Nanobody designs against an alpha-glycerophosphate oxidase C-terminal domain-containing protein

The target, from a Deltaproteobacteria bacterium, had this sequence: MSDQRLLSPLVPGRPEILAIVDWAVHRELAQTVCDVMVRRTQLYFRDTNQGLDATEAVADRMAELLGWDEDRRNEEVLRYQDEVALSRRWRDEL

The starting design was a 113-residue nanobody (VHH): QVQLVESGGGLVQPGRSLRLSCAASGYISSTYSMAWYRQAPGKQRELVASIYGLGITDYADSVKGRFTISRDNGKNTVYLQMNSLKPEDTAVYYCNVRSGKYWGQGTQVTVSS

Backbone model:
């Protein structure tokens, strides 16, 4: 337990902590922010705001673990936000 | 690094409007989230509104329909339009960029008769 940030909640009030990103990358082979948010943690489905509050923290941690530069980190954030925007389009058009 | 300066706070009567601005200096990616938080005396800081890349927005239930967050990427500025203000909106309002990484100094909003 050498890095207290890893114990921080990804989304206030939810049990998922930043360390789950390390697990997803190392044990479940996540390679994208969408992998973590949709397929590994499923915050996309479980959180009322689809984990948007956590997206940048997840991306920043993945960048540290996988060696992403800032352009790749920003691309991954935008890709996840696009996924969320697409899912909300049908709700807003009902 | 990024410095944030809020403006637009003040004392207003219930039912009136205010518009908060937060100007960022330094590098800002269009993908960075921008948000307004508020903190009343003796209470925890709470999220009021967020705006993300692609223009996605979220609002606290207590402000939906009354507050509007917007951003101008050309000016590196985020705004909070606050309509139909209530005494319970009284707080220090803080600008935030990149999910808690950069914070402004806060601007006081007081809604009182």
């Amino acid at each position: 337990m050498s890095d207290q940030r890893l114990l921080s909640p990804l989304v206030p009030g939810r049990p998922e902590i930043l360390a789950i990103v390390d697990w997803a990358v190392h044990r479940e082979l996540a390679q994208t922010v969408c992998d973590v948010m949709v397929r590994r943690t499923q915050l996309y489905f479980r959180d009322t705001n689809q984990g948007l509050d956590a997206t940048e923290a997840v991306a920043d941690r993945m960048a540290e673990l996988l060696g992403w530069d800032e352009d790749r980190r920003n691309e991954e954030v935008l890709r996840y936000q696009d996924e969320v925007a697409l899912s909300r389009r049908w709700r807003d058009e009902l | 690094q990024v410095q944030l300066v809020e403006s637009g706070g003040g004392l207003v009567q219930p039912g009136r409007s205010l518009r908060l601005s937060c100007a960022a200096s330094g590098y800002i990616s269009s993908t960075y989230s921008m948000a307004w938080y508020r903190q009343a005396p003796g209470k925890q800081r709470e999220l009021v509104a967020s705006i993300y890349g692609l223009g996605i927005t979220d609002y606290a239930d207590s402000v939906k329909g009354r507050f509007t967050i917007s951003r101008d990427n050309g000016k590196n500025t985020v705004y909070l339009q606050m309509n139909s203000l209530k005494p319970e909106d009284t707080a220090v309002y803080y600008c935030n960029v990149r999910s808690g990484k950069y914070w402004g100094q806060g601007t006081q909003v007081t809604v009182s008769s």

The site was a largely helical surface of the target. One side was rich in charge, with the acidic D53, E56, D60 and E70 and the basic R73. The other ran from N74 to R88 and mixed the nonpolar V77, L78, V84 and A85 with the polar Q81 and D82. L52 and the loop residue N49 also contributed. Residues are numbered sequentially along each chain, with no antibody numbering scheme.

All three binder loops took part at the start. CDR1 lay against the target's E56, E70, N74 and L78, CDR2 reached both N49 to D53 and L78 to R88, and CDR3 met E56, D60 and E70. Every structure and binding effect described here was computed, and would have to be confirmed by experiment.

Design 1. S29N was predicted to be neutral. The binder's S29, in CDR1, only grazed the target's N74, and asparagine did the same. Exchanging one small polar side chain for another at the rim of the interface probably left little to gain or lose. The starting design remained the best design so far.

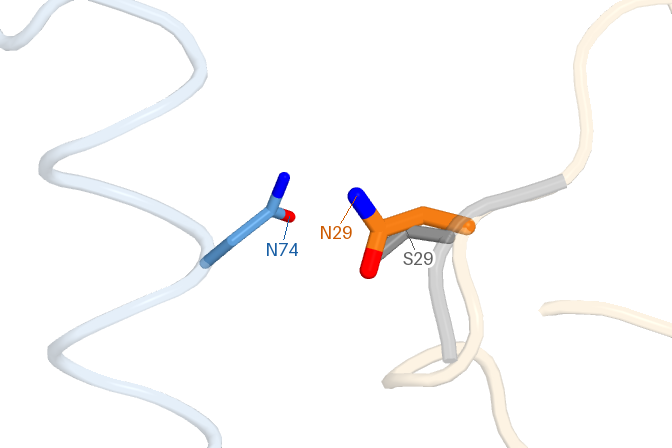
S29N is shown beside the target's N74, with the old side chain in gray, the new one in orange and target residues in blue. These views use one predicted model apiece and draw its polar contacts as dashes; the text counts only contacts that most of the models share.

Design 2. With Y32Q+Y52E, computed binding went down sharply. In the starting binder, Y32 in CDR1 hydrogen-bonded to the target's E70, while Y52 in CDR2 rested against L52 and hydrogen-bonded to D53. The variant could not be placed reliably on the target, so its contacts were unknown. Both aromatic rings were gone, and a glutamate at 52 might have been repelled by D53, but the two effects could not be separated. Neither mutation was kept.

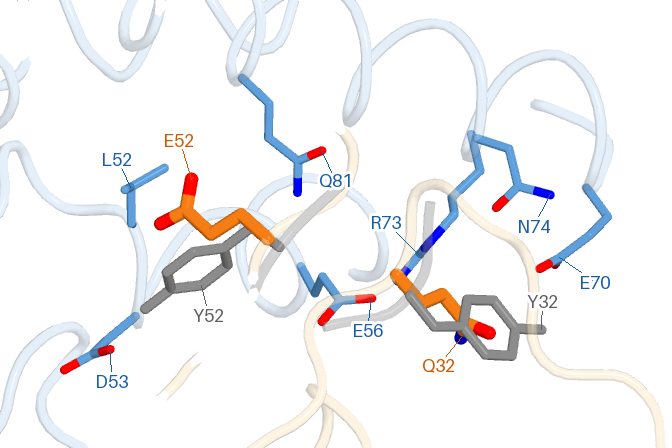
Y32Q+Y52E is laid onto the earlier design's pose, with target residues including L52, D53, E70 and R73.

Design 3. Y32R alone was predicted to impair binding, and was dropped. It removed the binder tyrosine that bonded to the target's E70, and no dependable binding arrangement emerged. Arginine might seem a natural partner for a glutamate, but the target's R73 was also close. A flexible, positive side chain may have been a less dependable fit for this mixed patch than a rigid, neutral ring.

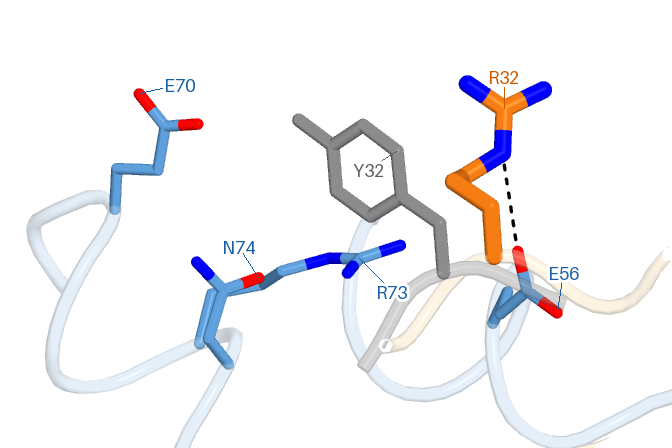
Y32R is shown with the target's E56, E70, R73 and N74.

Design 4. The modelled interface deteriorated with S33F+Y52W. The binder's S33, in CDR1, had hydrogen-bonded to the target's E56 through both backbone and side chain. Phenylalanine offered no hydroxyl and needed much more room, while tryptophan at 52 enlarged the ring next to the target's L52 and removed the hydroxyl available to D53. Crowding or lost hydrogen bonds were both plausible, but the variant's position on the target was too uncertain to tell. The pair was set aside.

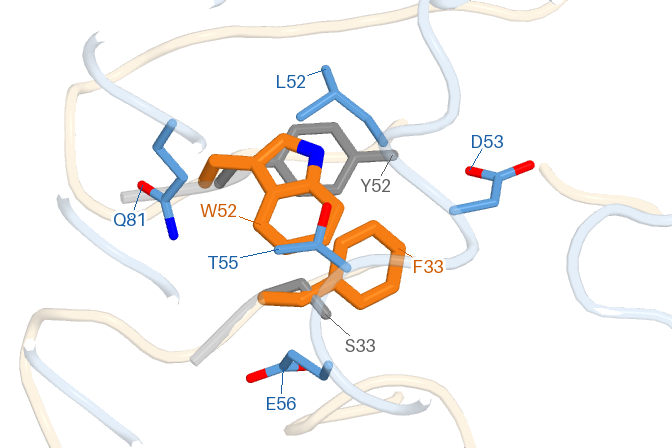
S33F+Y52W is shown with the target's L52, D53, T55, E56 and Q81.

Design 5. Y52I made the nanobody less likely to bind, by the model, and was not retained. Isoleucine kept a nonpolar side chain that could in principle meet the target's L52, but it was shorter than tyrosine and could not donate a side-chain hydrogen bond to D53. No trustworthy pose was found. As a single mutation, it suggested that hydrophobicity alone was not enough at binder position 52.

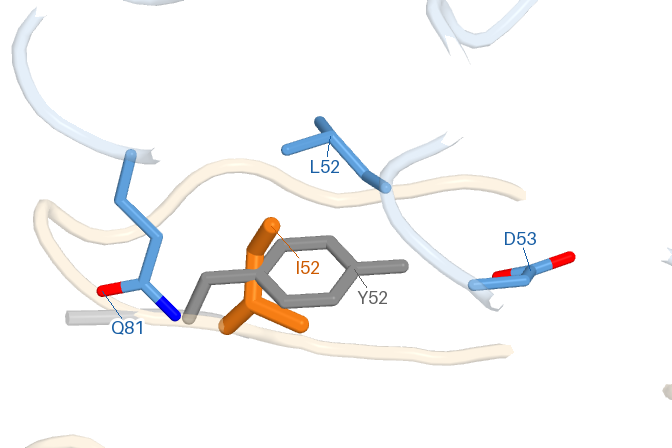
Y52I is shown with the target's L52, D53 and Q81.

Design 6. S33N+R98I was predicted to be strongly deleterious. The binder's R98, in CDR3, had lain along the target's E56 and formed salt bridges with D60 and E70, despite the like charge of R73 nearby. Isoleucine could supply neither that reach nor that charge. Asparagine at 33 remained polar but was larger than the serine that bonded to E56. The complex was poorly defined, and although the lost salt bridges were an obvious suspect, either mutation could have contributed. Both were discarded.

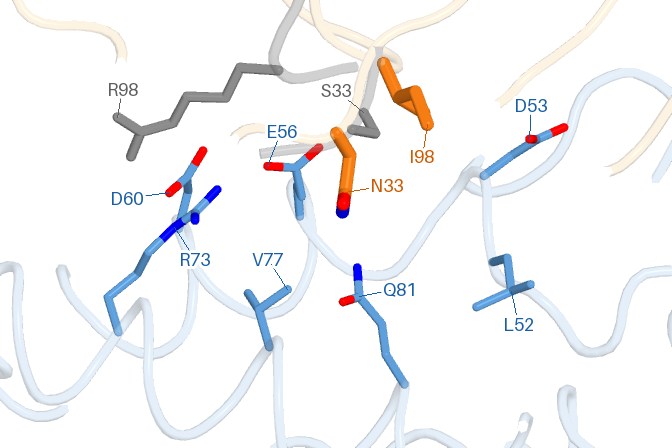
S33N+R98I is overlaid on the earlier design's pose, with target residues including E56, D60 and R73.

Design 7. Computed binding fell steeply with Y52M+R98V, and the model settled on no clear placement. Methionine removed the binder's means of hydrogen-bonding to the target's D53 from position 52, and valine removed the charge that paired with D60 and E70. As in design 6, a nonpolar residue at 98 accompanied a large loss, though again with a second mutation present. The starting design stayed the best design so far.

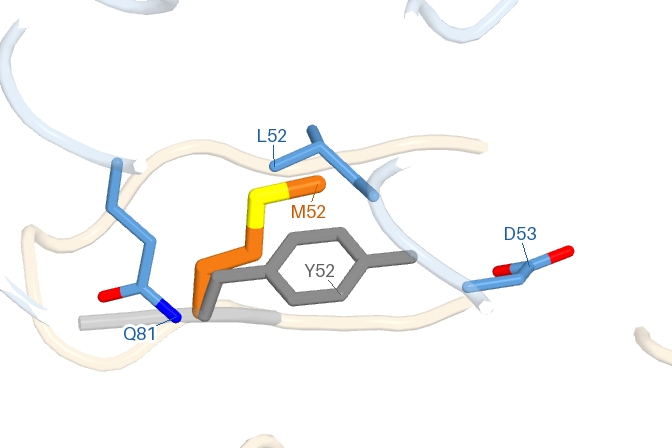
Y52M is laid onto the earlier design's pose beside the target's L52, D53 and Q81.

Design 8. Y32R+D58N left computed binding essentially unchanged. The binder's R32 gave up the tyrosine's hydrogen bond to the target's E70 and formed a salt bridge with D60, close to the like-charged R73. In CDR2, N58 kept the aspartate's contact with N49 but lost its salt bridge to R88. Since Y32R alone had been deleterious, D58N appeared to compensate in this background, perhaps by removing a negative charge from a binder facing a rather acidic site. The pair was not carried forward.

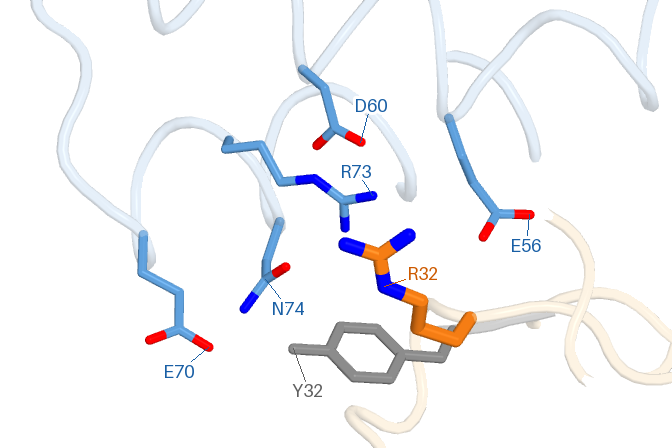
Y32R is shown among the target's E56, D60, E70, R73 and N74.

Design 9. S33F+Y52R was predicted to impair binding severely, and was rejected. The binder again lost the serine hydroxyl that met the target's E56, and this time arginine replaced the tyrosine at L52 and D53. A salt bridge to D53 was conceivable, but no reliable pose supported one. The loss was larger than with S33F+Y52W, which suggested that, alongside F33, an aromatic ring at 52 was better tolerated than a positive charge.

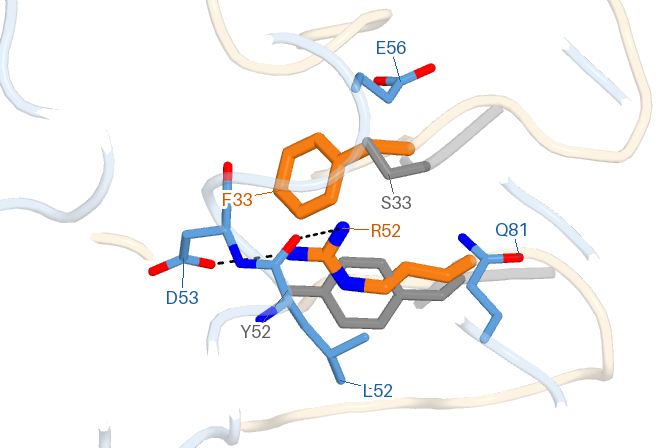
S33F+Y52R is shown with the target's L52, D53, E56 and Q81.

Design 10. With Y32K, the nanobody was far less likely to bind, by the model. Lysine replaced the binder tyrosine bonded to the target's E70, and the prediction gave no firm picture of the complex. Together with design 3, this indicated that a positive charge did not by itself replace the tyrosine, even with acidic partners nearby. Y32 was retained.

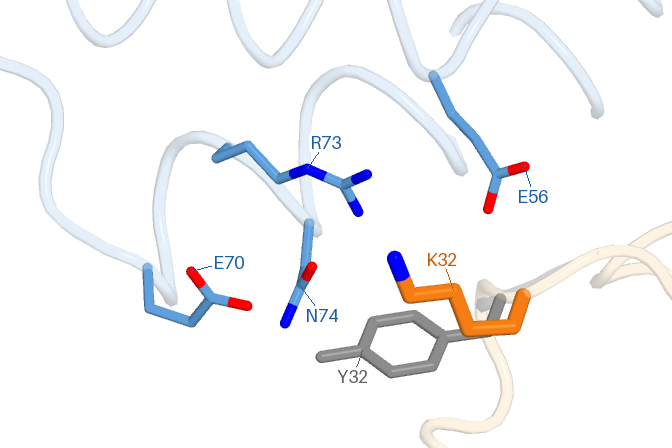
Y32K is shown with the target's E56, E70, R73 and N74.

Design 11. The modelled interface improved with I56L. The binder's I56, in CDR2, had sat against the target's Q81, V84 and A85. Leucine kept those contacts and also reached L52 and R88. It branches one carbon farther from the backbone, which may have suited the shape of this largely nonpolar patch. Other binder residues adjusted too: L54 gained contact with A85, and T31 lost its hydrogen bond and packing with N74 while gaining a backbone hydrogen bond to Q81. This became the best design so far.

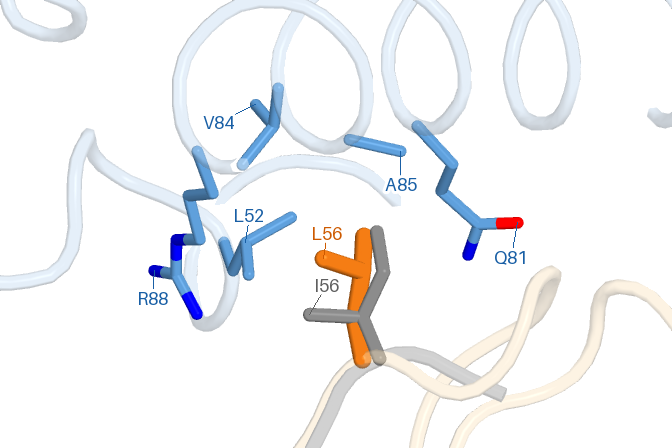
I56L is shown against the target's L52, Q81, V84, A85 and R88.

Design 12. Y32D+L56N sent computed binding down a long way, leaving no credible pose. Aspartate at binder position 32 would have brought a negative charge toward the target's E70, where tyrosine had made a hydrogen bond. Asparagine at 56 would have put a polar amide against V84 and A85 in place of leucine. Either was a plausible cause, and the design carrying only I56L remained the best design so far.

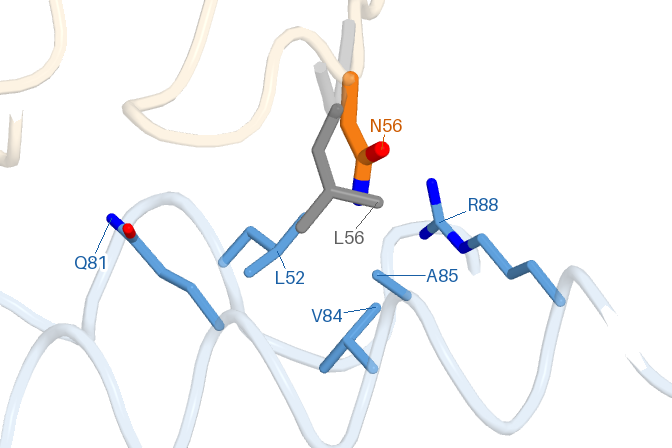
L56N is shown with the target's L52, Q81, V84, A85 and R88.

Design 13. T31V+L54N, added to I56L, was predicted to be beneficial. In CDR1, T31 had touched the target's V77 and L78 and made a backbone hydrogen bond to Q81. The similarly shaped valine lost that bond but nestled against N74, V77 and L78. In CDR2, L54 had lain across L78, Q81, D82 and A85. Asparagine kept the packing on Q81, hydrogen-bonded to D82 and to the backbone of Q81, and bonded to Q81 through its own backbone as well. An amide plausibly suited these polar partners better than leucine, although neither mutation was tested alone. Elsewhere, the binder's Y52 gained contact with Q81 and S99 bonded to the backbone of D53, while L56 drew away from L52, Q81 and R88. Both mutations were carried forward.

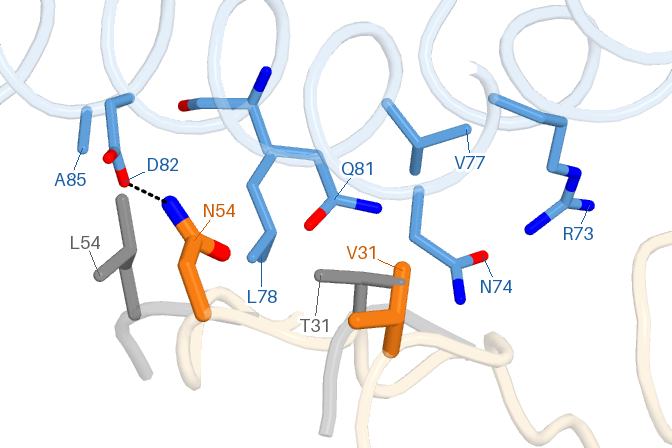
T31V+L54N is shown with target residues including N74, V77, L78, Q81 and D82.

Design 14. Computed binding went up with M34R+D58N. Binder position 34, in CDR1, had no lasting contact with the target as either methionine or arginine. N58 stayed against the target's N49 and gave up the salt bridge to R88, while the binder's Y52 gained a hydrogen bond to N49. Both mutations made the binder more positive, which may have helped near the acidic site. Design 8 had hinted at a benefit from D58N, but its share here was not isolated. The pair joined the best design so far.

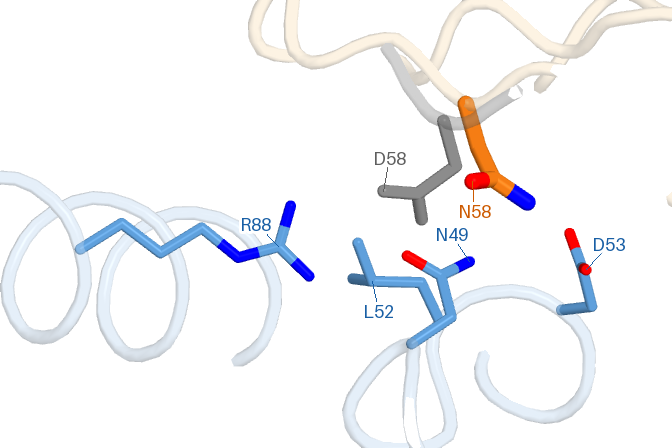
D58N is shown with the target's N49, L52, D53 and R88.

Design 15. S50F+T57D, both in CDR2, was predicted to be deleterious. The binder's S50 had only brushed the target's D53, whereas phenylalanine pressed against it. T57 had marginal contact with R88, and aspartate made no steady contact at all, so no salt bridge resulted. A nonpolar ring may have shielded the D53 carboxylate from water without offering it a partner, and the added negative charge may also have been unfavorable. Neither mutation was adopted.

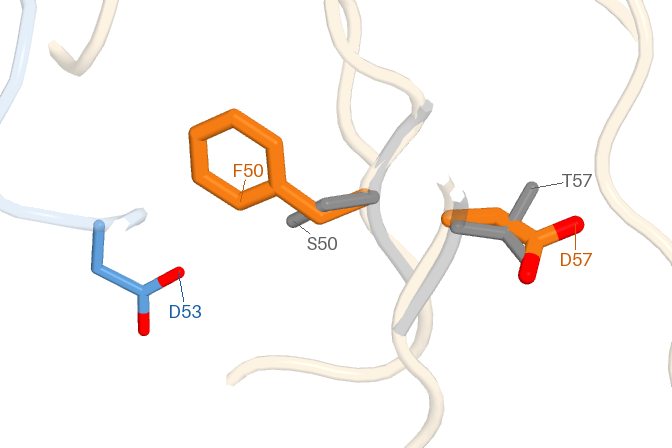
S50F+T57D is shown with the target's D53.

Design 16. S29K+T57S made no appreciable difference to computed binding. Lysine at binder position 29 merely skimmed the target's N74, as serine had, and S57 lost the threonine's faint contact with R88. The binder's Y52 gained some packing on D53. Both mutated positions appeared peripheral, in agreement with design 1 for position 29, and the best design so far was unchanged.

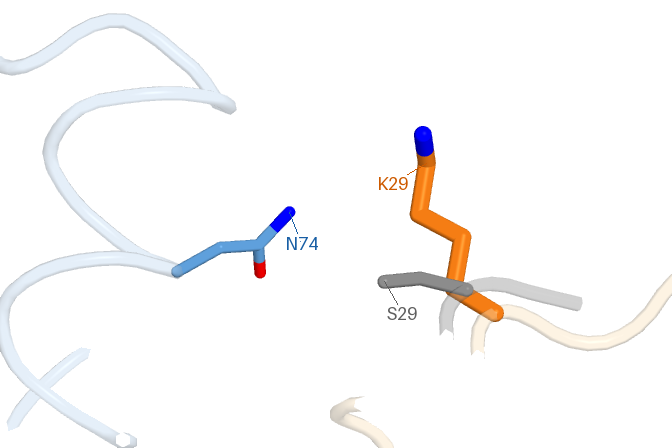
S29K is shown beside the target's N74.

Design 17. The modelled interface deteriorated greatly with V31T+G53Y. Threonine at binder position 31 hydrogen-bonded to the target's N74 and kept touching it, but lost the valine's contacts with V77 and L78. In CDR2, Y53 preserved the glycine's backbone hydrogen bond to Q81 and added packing on L78. The binder's L56 also regained L52, and N58 bonded to D53. These contacts did not explain so large a loss. Replacing glycine with a bulky ring may have strained the loop or displaced residue 31, but that was untested. The pair was dropped.

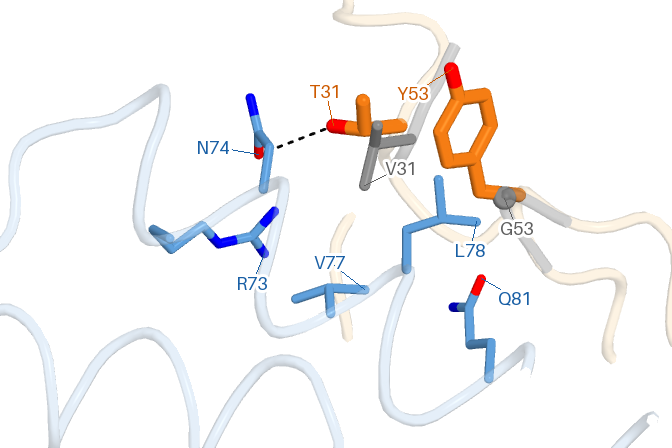
V31T+G53Y is shown with the target's R73, N74, V77, L78 and Q81.

Design 18. V31S was predicted to be about neutral and was not kept. Serine maintained the valine's contacts with the target's N74, V77 and L78 and added hydrogen bonds to R73 and N74, while the binder's S29 also bonded to N74. The new bonds may have been offset by the smaller nonpolar surface. Position 31 thus tolerated a hydroxyl, which cast more suspicion on G53Y in design 17 without proving it responsible.

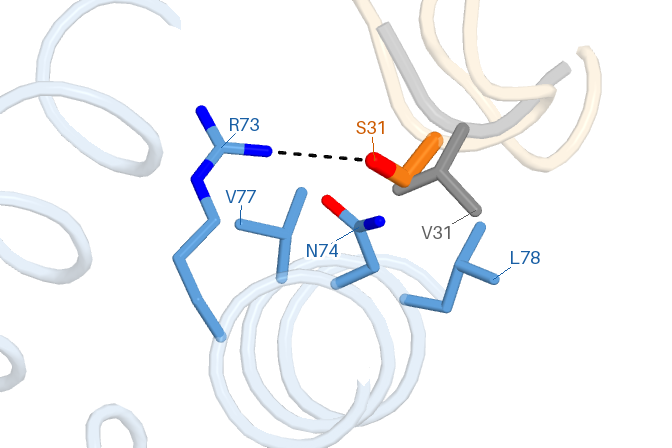
V31S is shown with the target's R73, N74, V77 and L78.

The best design overall was design 14, which carried T31V+M34R+L54N+I56L+D58N. It was predicted to bind far better than the starting design, and its interface was modelled with confidence.

Its sequence was: QVQLVESGGGLVQPGRSLRLSCAASGYISSVYSRAWYRQAPGKQRELVASIYGNGLTNYADSVKGRFTISRDNGKNTVYLQMNSLKPEDTAVYYCNVRSGKYWGQGTQVTVSS

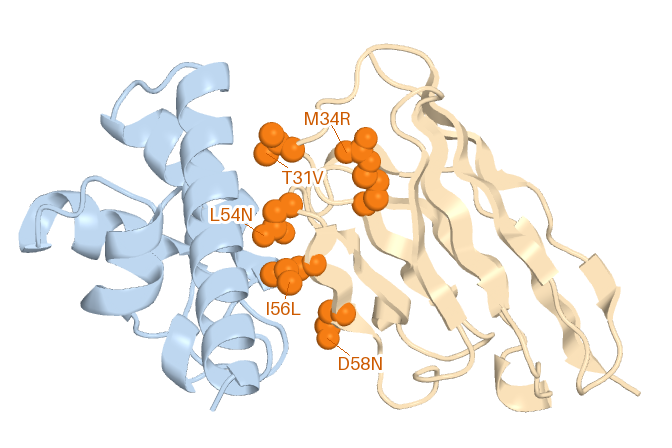
The whole final complex is shown with the target in pale blue, the binder in pale orange and the side chains that differ from the start as orange spheres.

On the charged side of this target, the predictions favored keeping the binder's original partners: Y32 for E70, the small hydroxyl-bearing S33 for E56, R98 for D60 and E70, and Y52 for packing on L52 and Q81 and hydrogen-bonding to N49 and D53. Single mutations supported the two tyrosines, whereas S33 and R98 were changed only in pairs. The binder's S99, which met E56 and the D53 backbone, was never varied.

Along the target's N74 to R88 stretch, the predictions favored leucine at binder position 56 against V84 and A85, and a small residue at 31, either valine or serine, against N74, V77 and L78. With less direct evidence, they favored glycine at 53 beside Q81, asparagine at 54 for Q81 and D82, and a neutral asparagine at 58 beside N49, where the salt bridge to R88 was dispensable. R34 came with an improvement but had no clear contact role, and positions 29 and 57 offered little. The predictions argued against charged replacements for Y32 and against losing Y52. From paired mutations only, they also disfavored nonpolar residues at 98, a polar residue at 56, and bulky rings at 33, 50 or 53.